Designing an antibody Fv against a cyanobacterial XRE-family regulator

The target is an XRE-family transcriptional regulator from Cyanophyceae, possibly one domain of it: MFLTATRMDMKELREKAGLSAEEAAFKLGVAHSTIRNWESGKTEPSLGVTKISELLRLYQCTFEQLEEAVRETRTKIH

The starting Fv, numbered sequentially along each chain: VH: QVQLVQSGAEVVKPGASVKVSCKASGYTFTKYNIHWVRQAPGQGLEWIGSIFPALGFTNYAQKFQGRATLTVDTSISTAYMELSRLRSDDTAVYYCTRSDLWQGREFDVWGKGTTVTVSS VL: DIVMTQTPLSLSVTPGQPASISCKSSQSLPPDISYTLLSWYLQKPGQSPQSLIYKVSNRFSGVPDRFSGSGSGTDFTLKISRVEAEDVGVYYCGQLRFLKYTFGSGTKVEIK

The predicted pose of the binder on its target:
């Protein structure tokens, strides 16, 4: 039961870990613009399996939470 | 009712290890991070580290990297903290606490603490 | 690592009077973080810490509205508009940054 549950967008997932976009980009080995494109809804993460594992570890989330964040980001854009 | 129930007091010798447990109840264990915080007698709060129970991801304060090990057993909703190579200045009350990942609320529930005494 | 500096270290307050506690972080947050993960805790004598405030200014459920938090950048403040006897204890600020958590040194509040 999720009486107090809220869905997070991509930016919120990063921010709850106390991470800047620059720090996330550095740790993941992607361009800073890649992070901003995910958070604006322009793109979604399209990474190999090992890179997705690194993203989950960095953002302290499950794959399901990451997937929900992608959807939430797109909902808020449009 | 949300609770974190910790294991009992420990008296250990210098050089030994200690493992403290924290059993969670009243909520979905894998949705909250578990953090460990200690407090030496007359001192303030000191963060040791955290674990994300769903996937076992850990983070440690630099001071504890290599000495502290955080684990979980999700089948019994229990978190563990092991601290090795104990010294007298590790004497403290060790707390477990949780963070609400969904609402960004830090440390909304605390255990009652486990006193660890390191004596020669 | 971030250092959280609290002032004053101790505070004696006449019941019913206001109190103010300062918490300074050693580094400002990067500008692209839209909220600060800074919290306030109270540890009453002989008890575990309890949470008062999260994300600078949001009260936890059951926390009286006489407690308020504010601040930005490196400077944060907890205010108690009218101190009561039950408010006695040690107050801590804490901050999550880059997956690590840091507490302030604590401020002891007493009734005089």
């Amino acid at each position: 039961m999720f009486l107090t549950a809220t869905r997070m967008d991509m930016k919120e997932l990063r921010e709850k870990a106390g991470l800047s976009a620059e720090e996330a980009a550095f740790k993941l080995g992607v361009a800073h613009s890649t992070i901003r494109n995910w958070e604006s809804g322009k793109t979604e993460p399209s990474l190999g399996v090992t890179k997705i594992s690194e993203l989950l570890r960095l953002y302290q989330c499950t794959f399901e939470q990451l997937e929900e964040a992608v959807r939430e980001t797109r909902t808020k854009i449009h | 009712q949300v609770q974190l129930v910790q294991s009992g007091a420990e008296v250990v010798k210098p050089g030994a290890s200690v493992k403290v447990s924290c059993k969670a109840s009243g909520y979905t264990f894998t949705k909250y991070n578990i953090h460990w915080v200690r407090q030496a007698p007359g001192q303030g709060l000191e963060w040791i580290g955290s674990i994300f129970p769903a996937l076992g991801f850990t983070n440690y304060a630099q001071k504890f990297q290599g000495r502290a090990t955080l684990t979980v057993d999700t089948s019994i909703s229990t978190a563990y903290m092991e601290l090795s190579r104990l010294r007298s200045d590790d004497t403290a009350v060790y707390y477990c606490t949780r963070s609400d990942l969904w609402q960004g609320r830090e440390f909304d529930v605390w255990g009652k603490g486990t006193t660890v005494t390191v004596s020669s | 690592d971030i250092v959280m500096t609290q002032t004053p270290l101790s505070l004696s307050v006449t019941p019913g009077q206001p109190a103010s506690i300062s918490c300074k972080s050693s580094q400002s947050l990067p500008p692209d973080i839209s909220y600060t993960l800074l919290s306030w805790y109270l540890q009453k004598p002989g008890q575990s810490p309890q949470s008062l405030i999260y994300k600078v200014s949001n009260r936890f459920s059951g926390v009286p509205d006489r407690f308020s938090g504010s601040g930005s950048g490196t400077d944060f403040t907890l205010k108690i508009s009218r101190v009561e006897a039950e408010d006695v204890g040690v107050y801590y600020c804490g901050q999550l940054r880059f997956l690590k958590y840091t507490f302030g040194s604590g401020t002891k509040v007493e009734i005089k």

Every structure and binding outcome here is predicted by computation, and none has been measured.

In the starting design, VL Y35 lies against target E15, while VL R97 hydrogen-bonds to the target's G18 backbone and forms a salt bridge with its E23. Does VL Y35E+R97L improve predicted binding? No, it is a large regression, with no reliable pose. Placing an acid beside E15 and removing E23's positive partner could each be responsible.

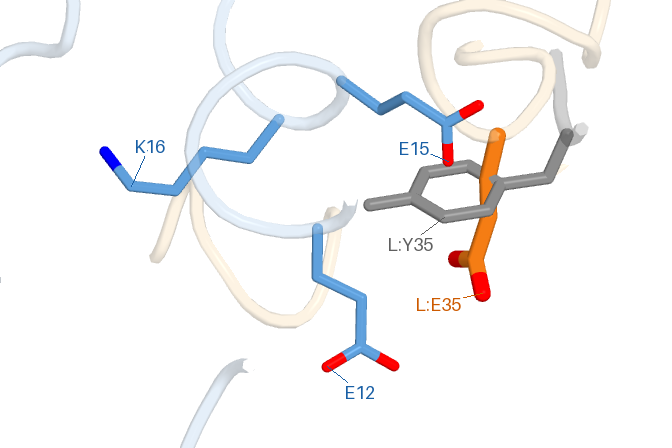
VL Y35E, laid onto the starting pose near target E12, E15 and K16, with the old side chain gray, the new one orange and target residues blue. Here and below, any dashes link polar atoms that lie close in one sampled model; the description keeps to bonds found in a majority of the models.

VL D32 rests on target S20 and A21 and hydrogen-bonds to the A21 backbone, while VL L37 touches target K16. Does VL D32L+L37F weaken or strengthen the modelled grip? It weakens it greatly, and again no dependable pose emerges. Leucine's side chain cannot hydrogen-bond and phenylalanine adds bulk, so either mutation may be at fault.

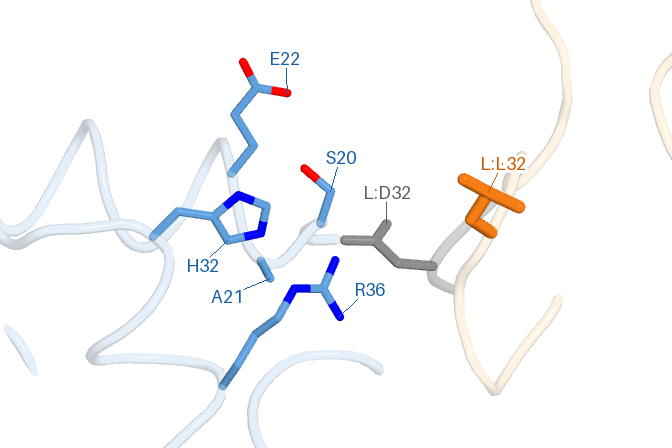
VL D32L, laid onto the starting pose near target S20, A21 and E22.

VL F98 makes a backbone hydrogen bond with target G18 and lays its ring against L19, E23 and K27. Is predicted binding tighter or looser after VL F98N? Tighter, and this design becomes the incumbent. The asparagine gives up target L19 but keeps the backbone bond and the E23 contact, and it hydrogen-bonds to K27. A small amide probably suits these charged neighbors better than an aromatic ring does.

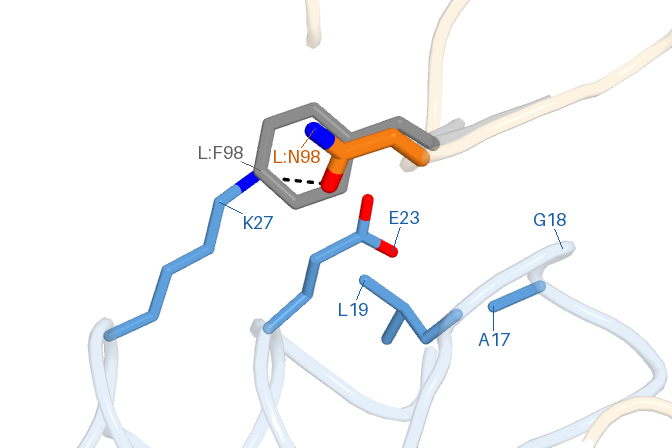
VL F98N with target G18, L19, E23 and K27.

In the incumbent, VL P30 touches target S20. VL D32 contacts target S20 and A21, with hydrogen bonds to R14 and A21. Would swapping in VL P30V+D32N improve our predicted hit? No, it is a setback. The valine has no lasting contact, the asparagine bonds to target E22 instead, and VL L37 loses target K16. Without the proline's rigidity or the aspartate's charge, CDR-L1 may settle differently.

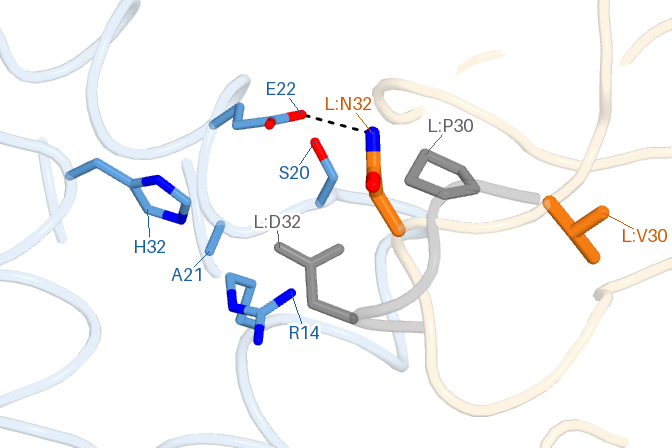
VL P30V+D32N with target R14, S20, A21 and E22.

VL L37 sits against target K16. Does VL L37Y show enhanced predicted affinity over the incumbent? No, diminished. The tyrosine reaches both target E15 and K16, but VL N98 loses its contact with target E23. The larger ring may shift the binder, so touching more of the target locally need not help overall.

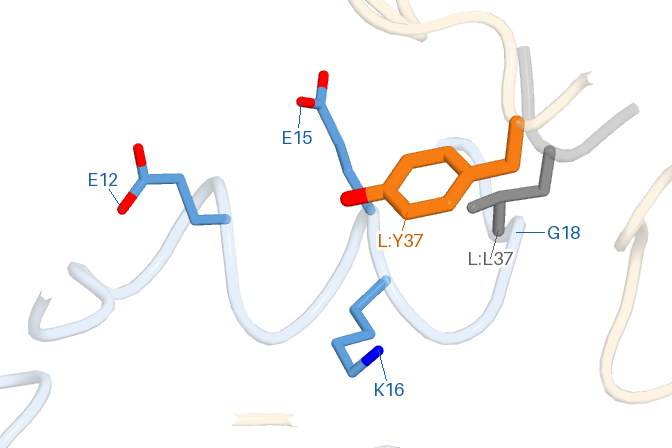
VL L37Y with target E15, K16 and G18.

VL L37 touches target K16, and VL N98 engages target G18, E23 and K27. Does VL L37Y+N98F improve modelled binding? No, it is a large regression. The tyrosine again covers target E15 and K16. The restored phenylalanine contacts L19, E23 and K27 without hydrogen-bonding to G18 or K27, and VL D32 no longer rests on target A21. The drop exceeds that of VL L37Y alone, supporting asparagine at VL 98.

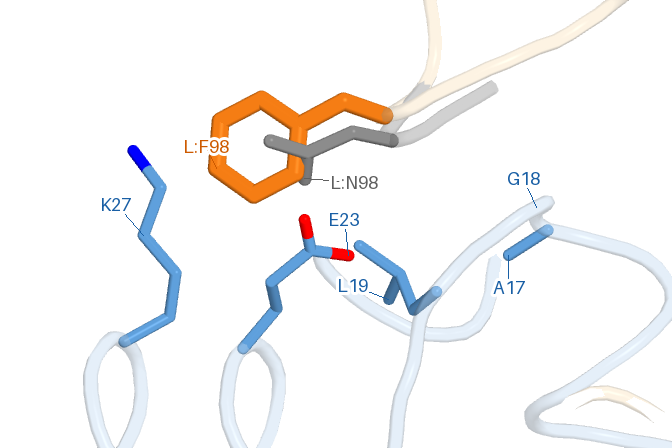
VL N98F with target G18, L19, E23 and K27.

VL I33 lies on target L19 and S20, while VL Y35 touches target E15 and hydrogen-bonds to the K16 backbone. Does VL I33R+Y35H weaken or strengthen the predicted grip? It weakens it sharply. The arginine only grazes target E15, and the histidine keeps E15 but loses the K16 bond. VH W102 gains target A5, yet VL P30 and VL D32 both leave target S20, and the aspartate's R14 bond goes. Either mutation may have dislodged the loop.

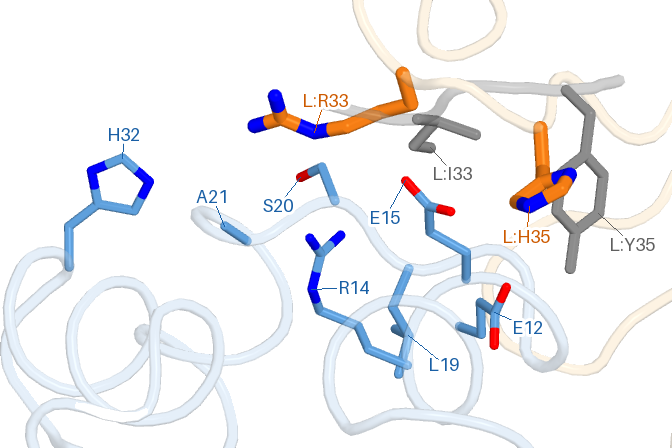
VL I33R+Y35H with target R14, E15, L19 and S20.

VL D32 holds target R14, S20 and A21, and VL R97 holds target G18 and E23. Is computed binding tighter or looser after VL D32E+R97K? Looser. Both new side chains merely brush the target. VL P30 loses target S20, and VL I33 moves from target L19 and S20 to E15. Both charges are preserved, so length and shape apparently matter at one or both positions.

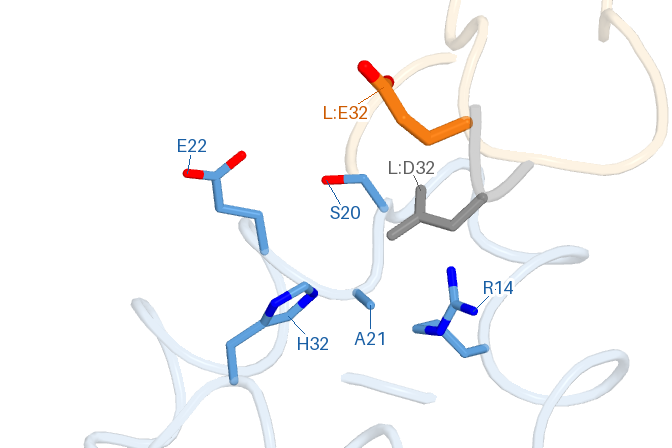
VL D32E with target R14, S20 and A21.

VH N59 just reaches target Q60, while VH S50 and VL Y101 have no consistent target contact. Would replacing the incumbent with VH S50N+N59H plus VL Y101F improve our predicted hit? Yes, and all three mutations carry forward. The histidine settles against target Q60, the new asparagine skims it, and the phenylalanine still has no steady contact. VL L99 trades its packing on target A17 for K27. A closer fit around Q60 is a plausible cause, though no mutation is tested alone.

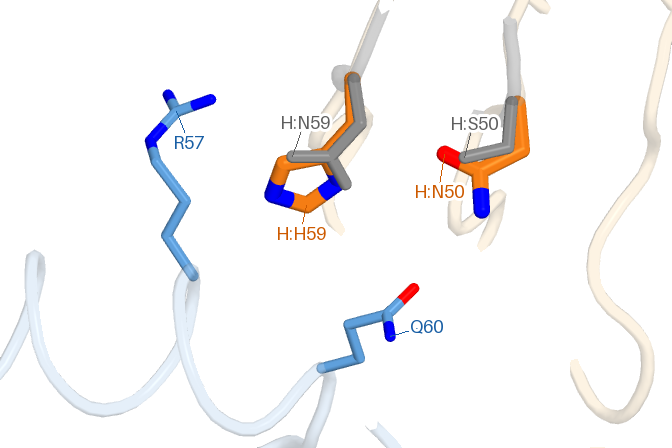
VH S50N+N59H with target R57 and Q60.

VH K31 grazes target T4, and VL I33 rests on target L19 and S20. Does VH K31D plus VL I33M show enhanced predicted affinity? Yes, enhanced, and this is the new incumbent. The aspartate has no lasting contact, while the methionine covers target G18 as well as L19 and S20. VH L101 gains target K16, and VL D32 forms a salt bridge with target R14. A flexible nonpolar chain may follow this target loop better, but the VH charge reversal could also contribute.

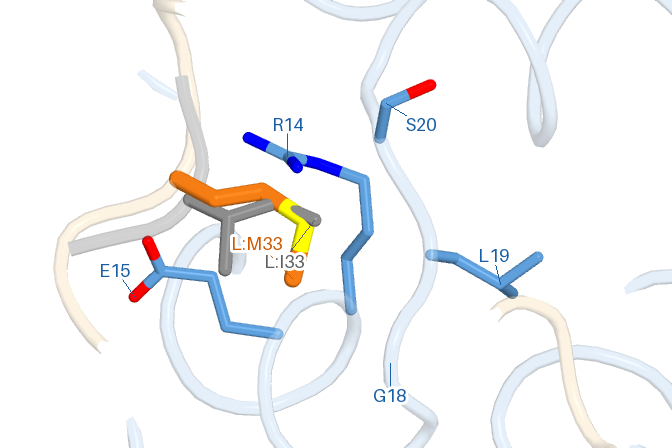
VL I33M with target R14, G18, L19 and S20.

VH T58 lightly touches target R57, and VL L37 lies against target K16. Does VH T58A plus VL L37Y improve predicted binding? No, it is a regression. The alanine still brushes R57, the tyrosine turns to target E15 and bonds to its backbone, and VH N50 bonds to target Q60. However, VL Y35 loses E15, VH L101 loses K16, and the VL D32 salt bridge to target R14 breaks. The new ring seems to gain at its neighbors' expense.

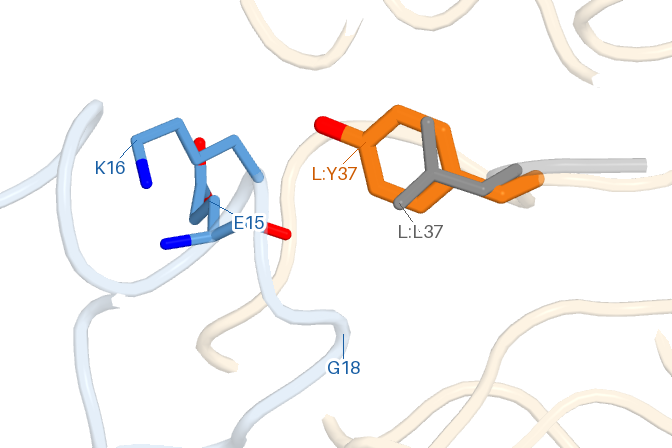
VL L37Y with target E15, K16 and G18.

VL P31 has no steady contact with the target. Does VL P31E weaken or strengthen the modelled grip? It weakens it greatly. The glutamate finds no partner either. VL M33 gains target E15 and VL L99 gains target A17, but VH L55, VH L101 and VH W102 lose target T62, Q60 and T6, respectively. Local contacts do not explain this; the proline may shape CDR-L1 and so help orient the whole Fv.

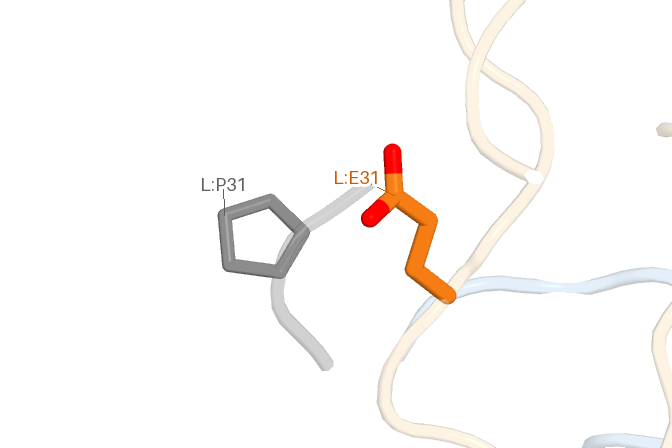
VL P31E, with the old binder laid onto the new pose and no target residue close enough to draw.

VL P30 touches target S20, while VL P31 stands clear of the target. Is predicted binding tighter or looser after VL P30S+P31E? Looser. Neither new residue makes a lasting contact. VL M33 and VL L99 again gain target E15 and A17, but VL D32 releases target R14 and VH L101 leaves target K16. A more flexible loop may be responsible, though the contacts do not show why the drop is smaller than with VL P31E alone.

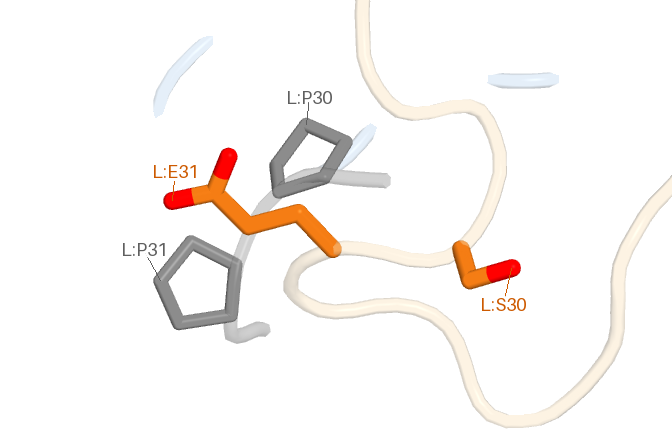
VL P30S+P31E, with the old binder laid onto the new pose and no target residue near enough to draw.

VH T58 brushes target R57, VL L37 touches target K16, and VL L96 skims target K16, A17 and G18. Would swapping in VH T58A plus VL L37Y+L96F improve our predicted hit? No, it is a setback. The phenylalanine settles on A17 and G18, the tyrosine engages E15 and K16, and VH H59 bonds to target Q60. Yet VH L101 loses K16 and Q60, and VL Y35 loses E15. The extra ring evidently does not offset the likely crowding from the tyrosine.

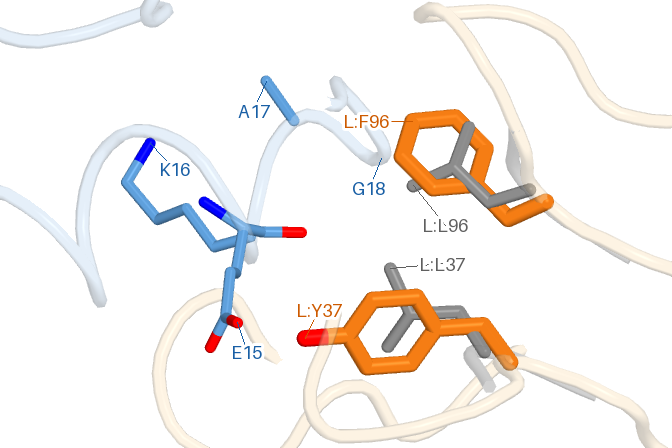
VL L37Y+L96F with target E15, K16, A17 and G18.

VL P30 rests on target S20. Does VL P30S alone show enhanced predicted affinity over the incumbent? No, diminished. The serine loses S20, VL D32 loses its hydrogen bond and salt bridge to target R14, and VH W102 leaves target T6. New contacts from VH N50 to target Q60 and from VL M33 to target E15 do not compensate. The proline probably helps position the nearby aspartate.

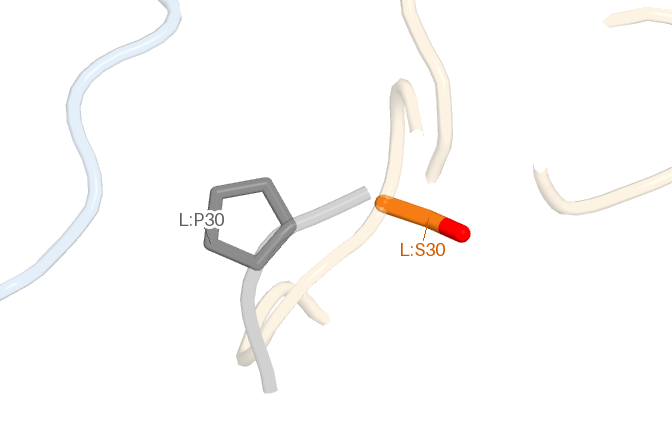
VL P30S, with the old binder laid onto the new pose and no target residue within drawing range.

VL L37 still contacts target K16 in the incumbent. Does VL L37Y alone improve computed binding in this background? No, it is a large regression. The tyrosine covers target E15 and K16, while VL Y35 loses E15 and VH L101 loses target Q60. With no other mutation involved, the cost belongs to the tyrosine, probably because its bulk disturbs the surrounding fit.

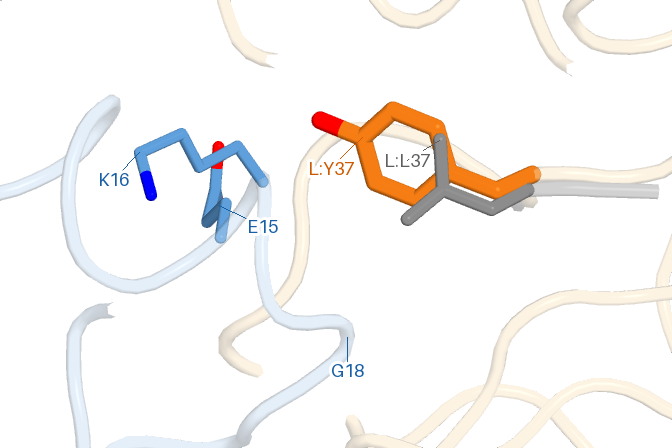
VL L37Y with target E15, K16 and G18.

VH G56 has no regular target contact, and VH T58 only grazes target R57. Does VH G56A+T58A weaken or strengthen the predicted grip? Neither; it is essentially unchanged, and the incumbent stays. The alanines touch the target as little as their predecessors did. VH N50 bonds to target Q60, while VH L101 and VH W102 lose target K16 and T6. These peripheral positions appear to tolerate small side chains.

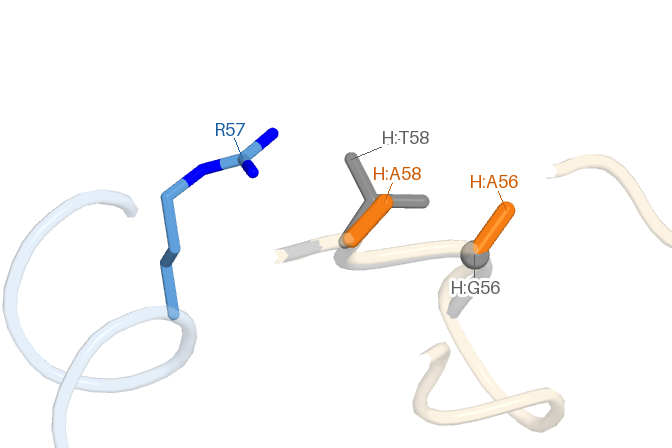
VH G56A+T58A with target R57.

VH T58 brushes target R57, VH E106 has no steady contact, and VL L37 touches target K16. Is modelled binding tighter or looser after VH T58A+E106K plus VL L37Y? Looser. The alanine skims target Q60, the lysine finds no partner, and the tyrosine covers target E15 and K16. VH N50 and the VH F57 backbone bond to Q60, but VH L101 and VH W102 both lose K16, and VH L101 also loses Q60. The tyrosine is the likeliest cause, given how it fares alone.

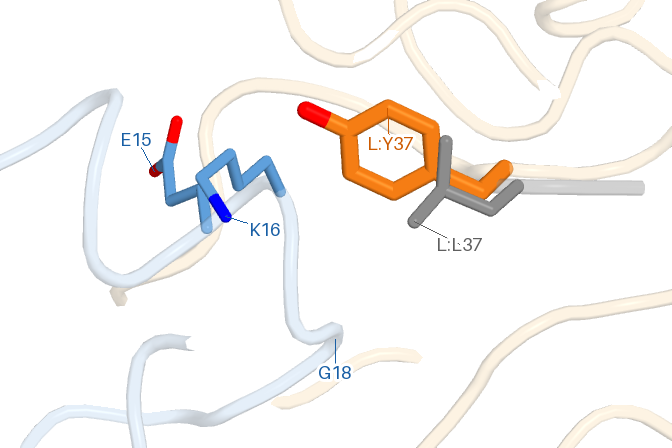
VL L37Y with target E15, K16 and G18.

The best design overall carries VH K31D+S50N+N59H and VL I33M+F98N+Y101F. It has a confidently modelled interface and is predicted to bind far better than the start.

Its sequence is: VH: QVQLVQSGAEVVKPGASVKVSCKASGYTFTDYNIHWVRQAPGQGLEWIGNIFPALGFTHYAQKFQGRATLTVDTSISTAYMELSRLRSDDTAVYYCTRSDLWQGREFDVWGKGTTVTVSS VL: DIVMTQTPLSLSVTPGQPASISCKSSQSLPPDMSYTLLSWYLQKPGQSPQSLIYKVSNRFSGVPDRFSGSGSGTDFTLKISRVEAEDVGVYYCGQLRNLKFTFGSGTKVEIK

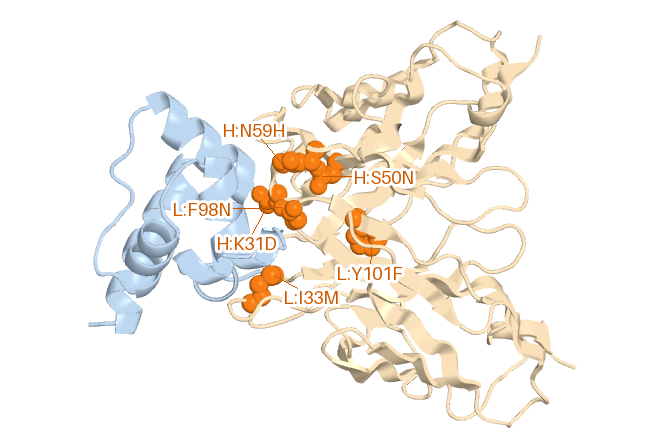
The final complex, with the target pale blue, the binder pale orange and the side chains that differ from the start as orange spheres.

The predictions favor a binder whose VL closely follows the target from R14 to K27. In CDR-L1, they favor prolines at VL 30 and 31 and an aspartate at VL 32 to engage target R14 and A21. VL M33 supplies a flexible nonpolar chain over target G18 to S20, VL S34 hydrogen-bonds to target E15, and VL Y35 lies against it. VL 37 does best as a compact leucine beside target K16.

In CDR-L3, they favor arginine at VL 97 for target G18 and E23, and a small polar asparagine at VL 98. The backbones of VL N98 and VL L99 bond to target G18 and A17. The asparagine's earlier bond to target K27 is absent from the final model, where VL L99 touches that lysine.

VH supplies mostly aromatic and nonpolar contacts, none of which is mutated here. VH F52, VH L55 and VH F57 cover target L56, R57 and Q60 to T62. VH L101 meets target K16 and Q60, and VH W102 spans target T6, M8, L13, K16 and Q65. Polar residues near target Q60 also seem welcome, with VH N33 hydrogen-bonding to it and VH N50 and VH H59 arriving in a favorable combination.

The predictions argue against aromatic rings at VL 37 or 98 and against replacing either CDR-L1 proline. Changes at VL 32, 35 and 97 also fare poorly, even those that preserve charge, although each is tested only alongside another mutation. A new contact is favored only when the rest of the interface does not pay too much for it.